# Mutating a helical minibinder against the Skunavirus HNH endonuclease

A phenylalanine near the N terminus of the Skunavirus HNH endonuclease presents its ring at a site made of strands and their adjoining loops. The design for this site is a 64-residue minibinder. Structures and outcomes are all computed rather than measured, with each effect taken from a comparison of predicted interfaces.

Target sequence: MFKIYKEKYVVYDNGDVYIIGTKEVRKLKPWVTNSDYKQVNINRKSEYLHRVIIEAFRGKSDMQVDHIDGNKNNNTLKNLQYLTQQENTAKSIGYKVEYDGKVYNSMAALARELGMSAAGVRKQFQRSGFLRGKEIIKK

Starting binder: MTKIEEIINRLAILLPELFRAAARYKALKAAGADSKEIDEGRDRLYDTQRIIRMLMRELPREEQ

Folding the sequences together gives this model.
């Protein structure tokens, strides 16, 4: 399945993008920066490939784009969804964690046990994976 | 069948042909093929490309 995008691009639901210009016909070759997201040039601007794919098939939205399987290299349409900020936050923290030999239902549950803010605990986890010298392990 | 559906169906047939023609033209040039073969490959690519670009212009902007 394909869509025409910004007049001269053909976008496929498998994540392939072609340019069909007056002077060139080619498949776009994505690149990856330090963010691990694939990018392509669209009208001489760098765009995230996941944004190009989902916008072509489902329209523009200011919602965040989520990779359903967590693989940033998988930009097939079926692996992409729009999420609200609340849904995206819930997904990133909707896992159990182990800390100091005990399993908690969420990072927020760990934070409550320690008398710390959930945001502070998540920040320390993202920075180092440790809190007060002990490892936080995703389950 | 609506006019939009007819255009999309024609594009679905022609797009694979365009990409094959583009790959062939590139391969002929890279291989240093005879000038007649290169010219024929270019002409087939450009003829298909012109038809596809015409069909793409016929689609409403909201289909893009």
């Amino acid at each position: 399945m394909f869509k025409i995008y910004k007049e001269k691009y053909v976008v496929y639901d498998n994540g392939d993008v072609y340019i069909i210009g007056t002077k060139e016909v080619r498949k776009l070759k994505p690149w990856v920066t330090n963010s691990d997201y694939k990018q392509v040039n669209i009208n001489r601007k760098s765009e995230y490939l996941h944004r190009v794919i989902i916008e072509a098939f489902r329209g523009k939205s200011d919602m965040q784009v989520d990779h359903i399987d967590g693989n940033k290299n998988n930009n097939t349409l079926k692996n992409l969804q729009y999420l609200t900020q609340q849904e995206n936050t819930a997904k990133s923290i909707g896992y159990k964690v182990e800390y100091d030999g005990k399993v908690y239902n969420s990072m927020a549950a760990l934070a409550r046990e320690l008398g710390m803010s959930a945001a502070g605990v998540r920040k320390q986890f993202q920075r180092s994976g440790f809190l007060r010298g002990k490892e936080i392990i995703k389950k | 069948m609506t006019k939009i559906e007819e255009i999309i169906n024609r594009l679905a047939i022609l797009l694979p042909e365009l990409f094959r023609a583009a790959a062939r033209y590139k391969a002929l040039k890279a291989a240093g093929a005879d000038s007649k073969e290169i010219d024929e490959g270019r002409d087939r690519l450009y003829d298909t490309q012109r038809i596809i670009r015409m069909l793409m212009r016929e689609l409403p902007r909201e289909e893009q």

In the starting model, binder helix 1 places I8, L11, A12 and L15 around target F2, while its L18, F19 and A22 meet target V25. Helix 2 runs past target I20 and the loop that follows it, and the binder's tail reaches target I4 and E7. Each variant is made from, and compared with, the best design so far, called the parent sequence.

## 1. L11F + L18I

The L11F + L18I variant is predicted to bind more weakly and is set aside. In helix 1, the new F11 keeps the contact with target F2 and extends to I4, while I18 meets target I20 and V25 as leucine did. Binder L45 gains target V25, but binder I8 leaves F2 and Q64 loses its hydrogen bond to the target E7 backbone. The larger ring may displace its neighbours, though neither mutation is isolated.

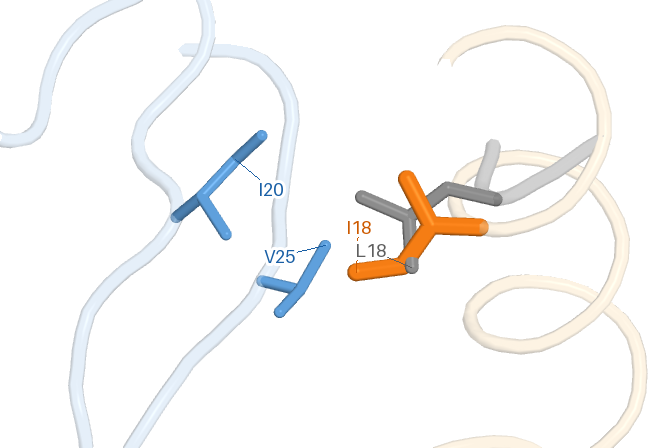
Binder L18I beside target I20 and V25, with the old side chain in gray, the new one in orange and target residues in blue. Each close-up shows one of several predicted models, with close polar atoms joined by dashes; the text counts only contacts that most of the models share.

## 2. E6R

With E6R, predicted binding is essentially unchanged, and the parent sequence stays. Neither side chain makes a lasting target contact from this helix 1 position, which probably explains why even a charge reversal matters little.

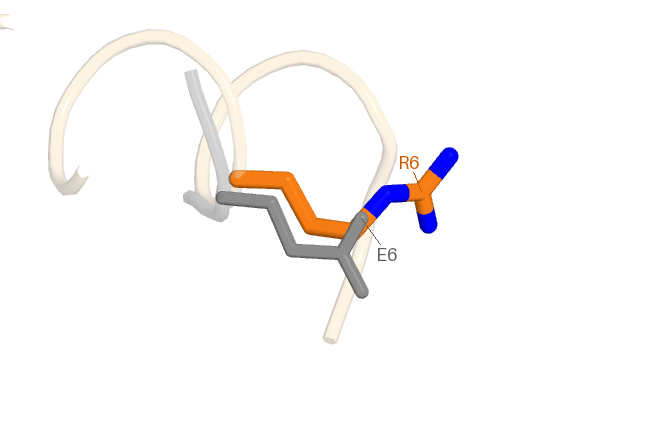
Binder E6R, with no target residue near enough to be drawn.

## 3. L11R

L11R scores far below the parent sequence and is dropped. Leucine lies against target F2, whereas the arginine variant cannot be placed reliably on the target. A likely reason is the cost of burying a charge where a nonpolar side chain covers the ring.

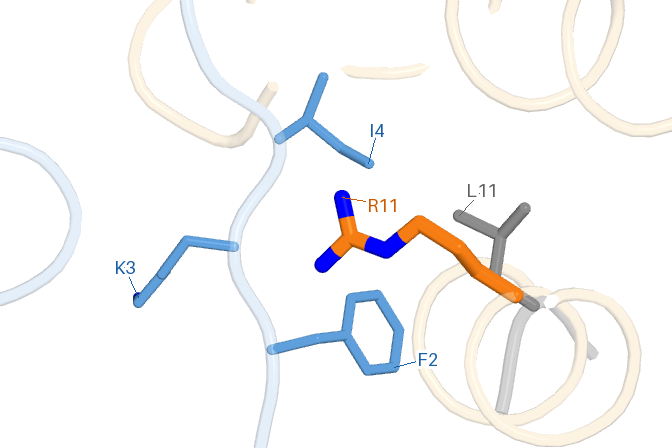
Binder L11R, laid onto the parent sequence's pose, with target F2, K3 and I4.

## 4. L15V

L15V is predicted to weaken binding greatly, so leucine stays. From helix 1, L15 spans target F2 and V10; with valine, the model finds no dependable arrangement of the complex. Valine is also hydrophobic, but it is shorter and less suited to a helix, suggesting that reach and shape matter here.

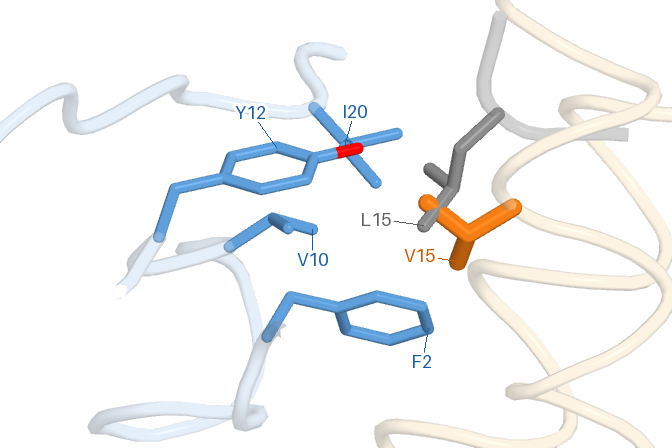
Binder L15V among target F2, V10, Y12 and I20.

## 5. I8E

The calculation favors I8E, which enters the parent sequence. Isoleucine rests on target F2 from helix 1, while glutamate only grazes it. Binder Q64 also loses its contact with target I4 and its hydrogen bond to the E7 backbone. These losses do not explain the gain, although the nearby target K3 could make a negative charge welcome.

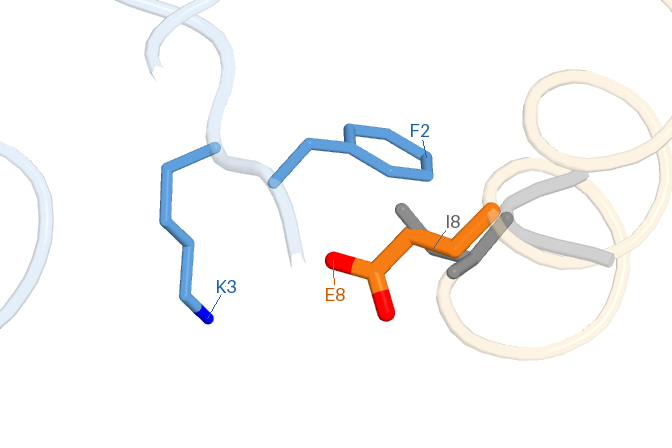
Binder I8E next to target F2 and K3.

## 6. Q49L

Q49L is predicted to strengthen binding and is carried forward. On helix 2, glutamine hydrogen-bonds to the backbone of target G21 and T22 and touches V25. Leucine instead lies against target K23 and E24, whose side chains have nonpolar stems despite their charged tips. Binder Y46 now meets K23 too, and binder E8 forms a salt bridge with target K3, while binder L18 and I52 leave target I20. The new packing plausibly outweighs hydrogen bonds that water can also supply.

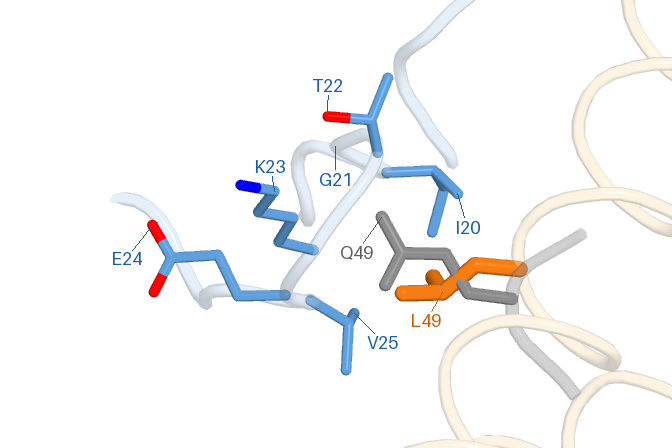
Binder Q49L along the target stretch from I20 to V25.

## 7. L49I

L49I scores about level with the parent sequence, which keeps leucine. Isoleucine retains target K23 and E24 and adds T22, and binder L18 regains target I20. The extra contacts bring no clear benefit, so this loop seems to accept either shape of medium-sized aliphatic side chain.

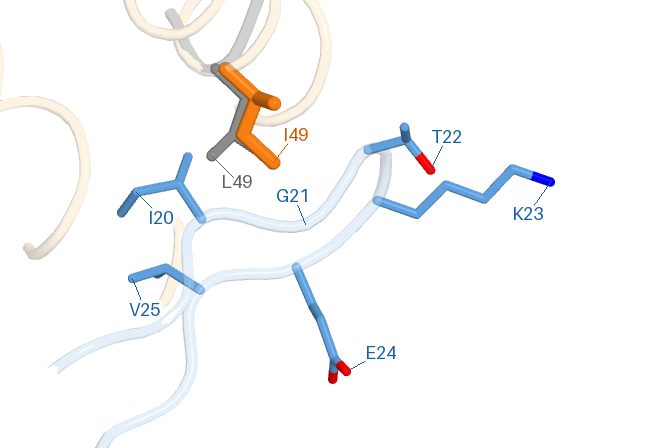
Binder L49I with target T22, K23, E24 and their neighbours.

## 8. E8I + L15H

Predicted binding is sharply reduced by E8I + L15H, and neither mutation is kept. The pair removes the glutamate that bridges to target K3 and the leucine covering target F2 and V10, leaving no trustworthy model of the complex. A polar histidine probably suits that hydrophobic patch poorly, but its share cannot be separated from that of E8I.

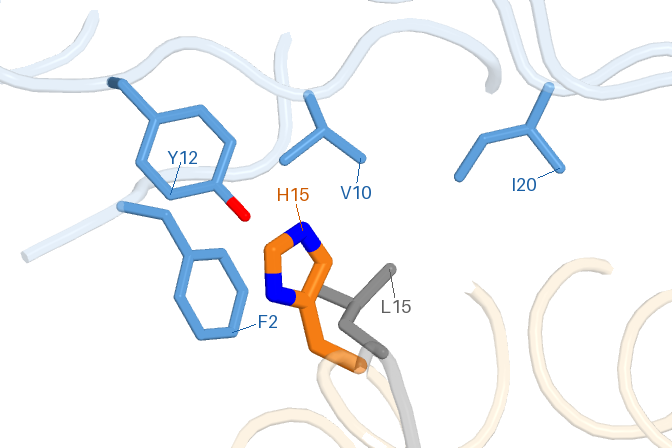
Binder L15H among target F2, V10, Y12 and I20.

## 9. E62D

E62D leaves predicted binding much as it was and is not adopted. In the binder's tail, glutamate only brushes target K6, and the shorter aspartate has no persistent partner. The charge is conserved, and there is apparently little contact to lose.

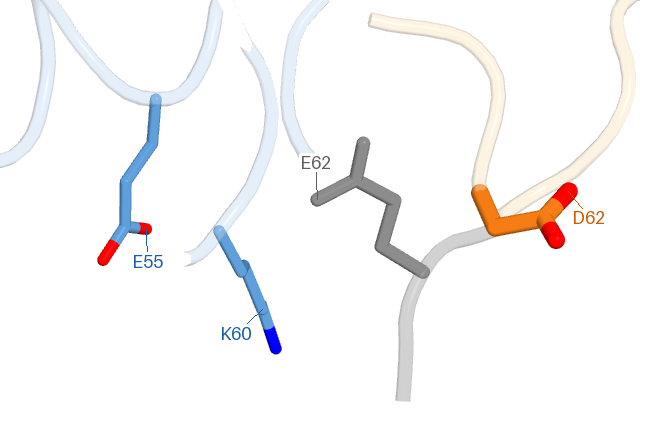
Binder E62D with target E55 and K60.

## 10. E8Y + M56I

The E8Y + M56I variant is predicted to bind more tightly and becomes the parent sequence. Tyrosine exchanges the salt bridge for packing across target F2, K3 and I4, plus a hydrogen bond to the I4 backbone. Its broad ring and polar hydroxyl appear well matched to this strand.

On helix 2, methionine touches target I4, K8 and I20, whereas isoleucine meets I4 and E7. Binder Q64 also settles against target I4 and E7, recovering its hydrogen bond to the E7 backbone. Because the mutations arrive together, the gain belongs to the pair.

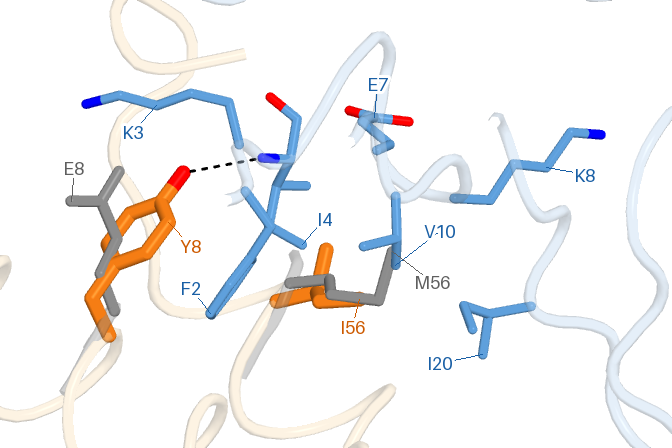
Binder E8Y and M56I with target F2, K3, I4, E7, K8, V10 and I20.

## 11. R53K

The calculation is roughly indifferent to R53K, and arginine stays. From helix 2, R53 lies along target I20, G21 and T22 and hydrogen-bonds to the I20 backbone. Lysine keeps only the packing with I20, suggesting that the hydrogen bond is dispensable when another long, positive side chain fills the position.

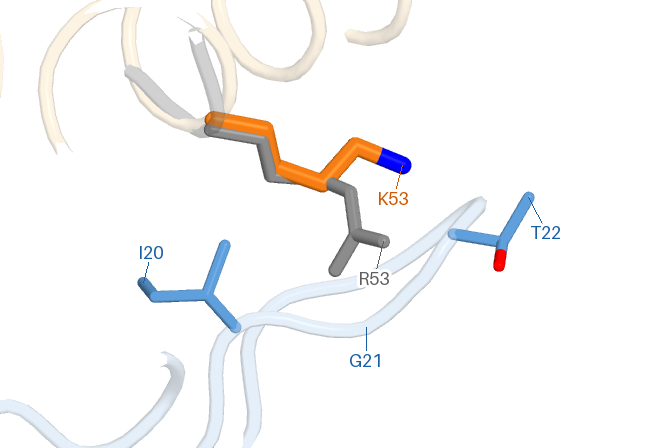
Binder R53K beside target I20, G21 and T22.

## 12. L18F

L18F is strongly disfavored by the calculation and is discarded. In helix 1, leucine touches target V25, and phenylalanine reaches E24 as well. Binder I56 gains target I20, but binder F19 loses target Y12, and R53 loses its hydrogen bond to the I20 backbone. Since R53K gives up that bond at no clear cost, the likelier problem is that the bulky ring shifts how the helix sits.

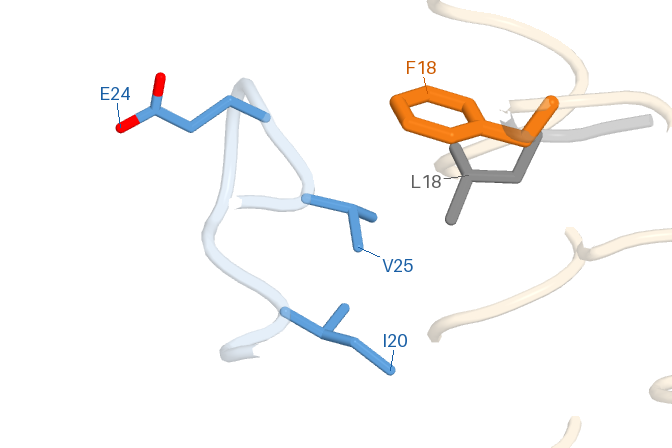
Binder L18F near target I20, E24 and V25.

## 13. A12E + L49F

A12E + L49F scores below the parent sequence and is not carried forward. Glutamate in helix 1 still touches target F2, as alanine does. Phenylalanine in helix 2 adds target I20 and V25 to the contacts with K23 and E24, while binder R53 loses both its packing and its hydrogen bond with I20. Either a charge beside F2 or crowding near I20 could be responsible.

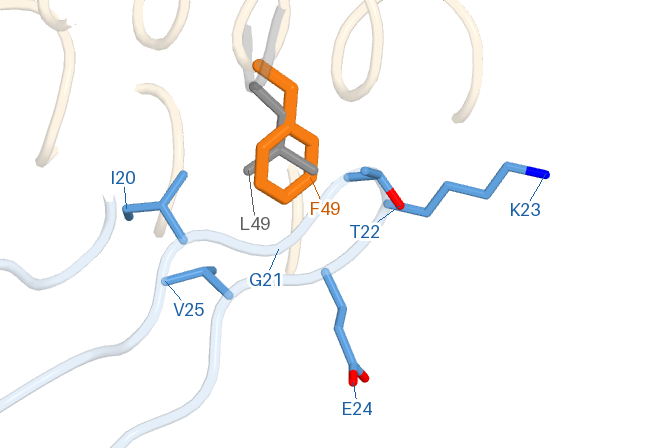
Binder L49F along target I20 through V25.

## 14. Y8I

Y8I is predicted to bind far more weakly, so tyrosine is retained. The mutation removes the ring spanning target F2, K3 and I4, along with the side chain's ability to hydrogen-bond, and the binder's placement becomes uncertain. Isoleucine does sit against F2 in the starting design, so the dependence on tyrosine may reflect the present background, which includes Q49L and M56I.

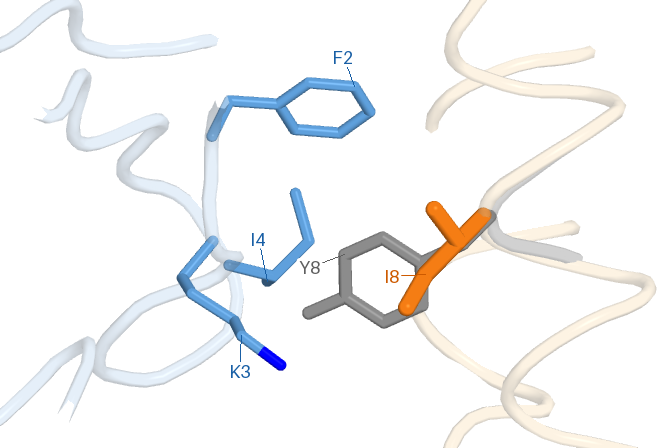
Binder Y8I, laid onto the parent sequence's pose, with target F2, K3 and I4.

## 15. L15P

Predicted binding is reduced with L15P, and the parent sequence stands. Proline meets target I20 in place of leucine's F2 and V10, and the interface rearranges. The backbones of binder L11 and A12 hydrogen-bond to target Y12, which binder P16 also touches, while binder Y8 loses target K3 and I4, hydrogen bond included. A second consecutive proline probably distorts helix 1. The alternative contacts may explain why the loss is smaller than with valine.

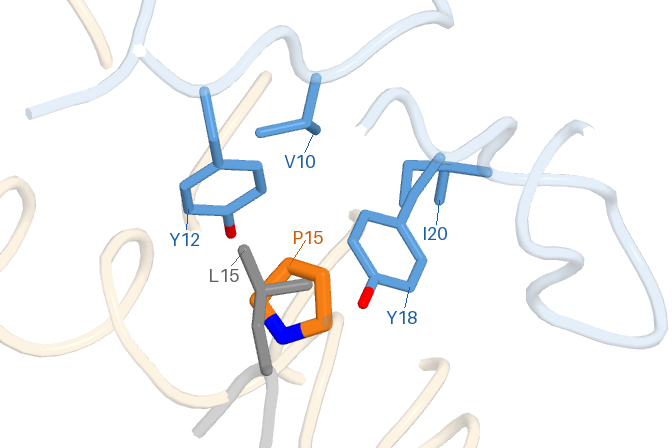
Binder L15P, with the old binder laid onto the new pose, beside target V10, Y12, Y18 and I20.

## 16. D39E

D39E makes no appreciable difference to predicted binding and is left out. Neither acid holds a contact with the target from this part of helix 2, so the extra methylene presumably has nothing to act on.

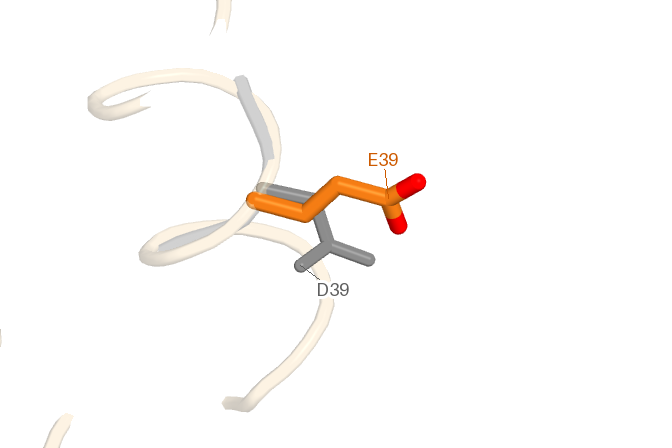
Binder D39E, with no target residue within drawing range.

## 17. I56A

I56A scores about the same as the parent sequence, which keeps isoleucine. Alanine still touches target I4 but no longer reaches E7. Binder I52 gains target I20 and binder Q64 gains target K6, while binder F19 and R53 lose target Y12 and T22, respectively. Bulk at position 56 seems unnecessary, perhaps because nearby residues compensate.

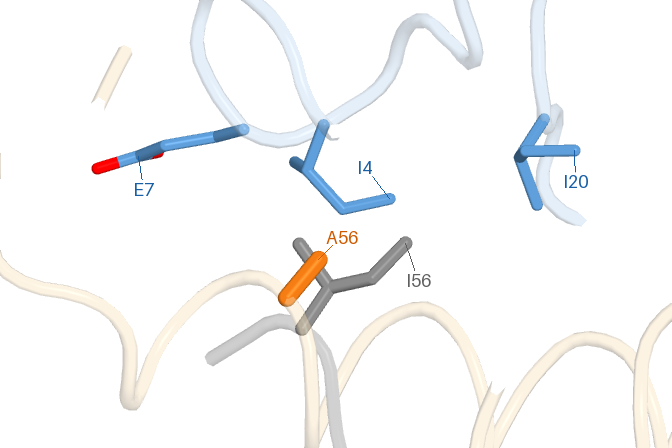
Binder I56A with target I4, E7 and I20.

## 18. A21V

Predicted binding holds steady with A21V, and the mutation is not taken up. Although the position lies in helix 1 near interface residues, neither alanine nor valine engages the target consistently. The added hydrophobic surface apparently finds no partner.

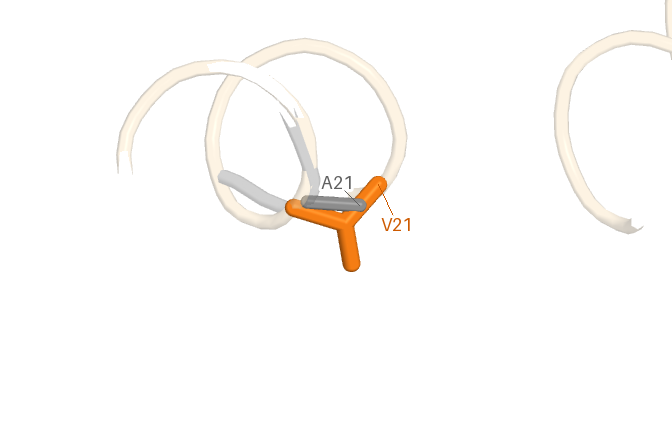
Binder A21V, with no target residue close enough to show.

## 19. L49I

L49I, now on a parent sequence carrying Y8 and I56, again leaves predicted binding about unchanged, and leucine stays. Isoleucine adds target T22 to K23 and E24, and binder L18 regains target I20. This time binder Q64 loses target I4 and its hydrogen bond to the E7 backbone, which suggests that these tail contacts contribute little.

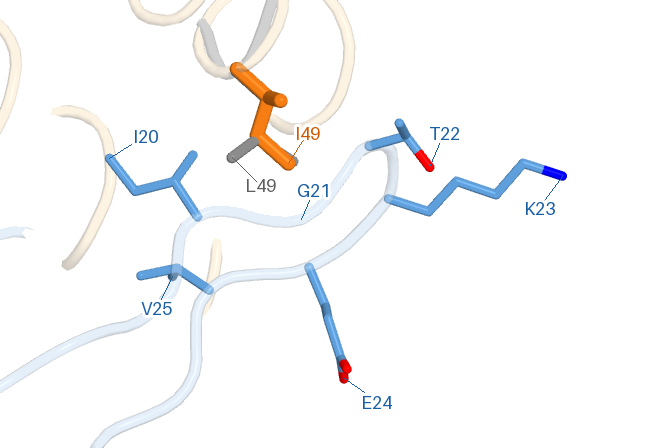
Binder L49I beside the target segment from I20 to V25.

## The best design and what the target favors

The best design carries I8Y + Q49L + M56I, with position 8 reached by way of glutamate. It is predicted to bind far more tightly than the starting binder, and its interface is modelled with confidence.

Final binder: MTKIEEIYNRLAILLPELFRAAARYKALKAAGADSKEIDEGRDRLYDTLRIIRMLIRELPREEQ

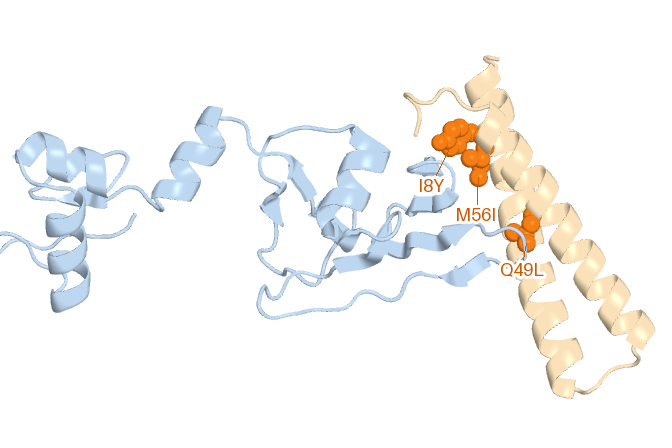
The final complex, with the target in pale blue, the binder in pale orange and side chains that differ from the start as orange spheres.

The predictions favor a helix 1 that fits closely over the target's hydrophobic strands. At binder position 8 they prefer tyrosine, which covers target F2, K3 and I4 and hydrogen-bonds to the backbone. They favor leucine at position 11 against target F2 and I4, at 15 against F2 and V10, and at 18 against V25. Binder F19 spans target Y12, Y18 and V25, but no variant tests it.

On helix 2, the calculation favors a medium-sized aliphatic residue at position 49, leucine or isoleucine, against target K23 and E24. It accepts arginine or lysine at binder position 53 and isoleucine or alanine at 56. The mutations at binder positions 6, 21, 39 and 62, which have little or no target contact, are neutral.

The changes most clearly disfavored are arginine at binder position 11, valine or proline at 15, phenylalanine at 18, and isoleucine in place of Y8. L11F, L18I, A12E, L15H and L49F appear only in disfavored pairs, so their individual effects remain uncertain. Touching more target residues does not by itself improve predicted binding: a side chain appears to help when it suits its own patch and lets the rest of the binder stay seated.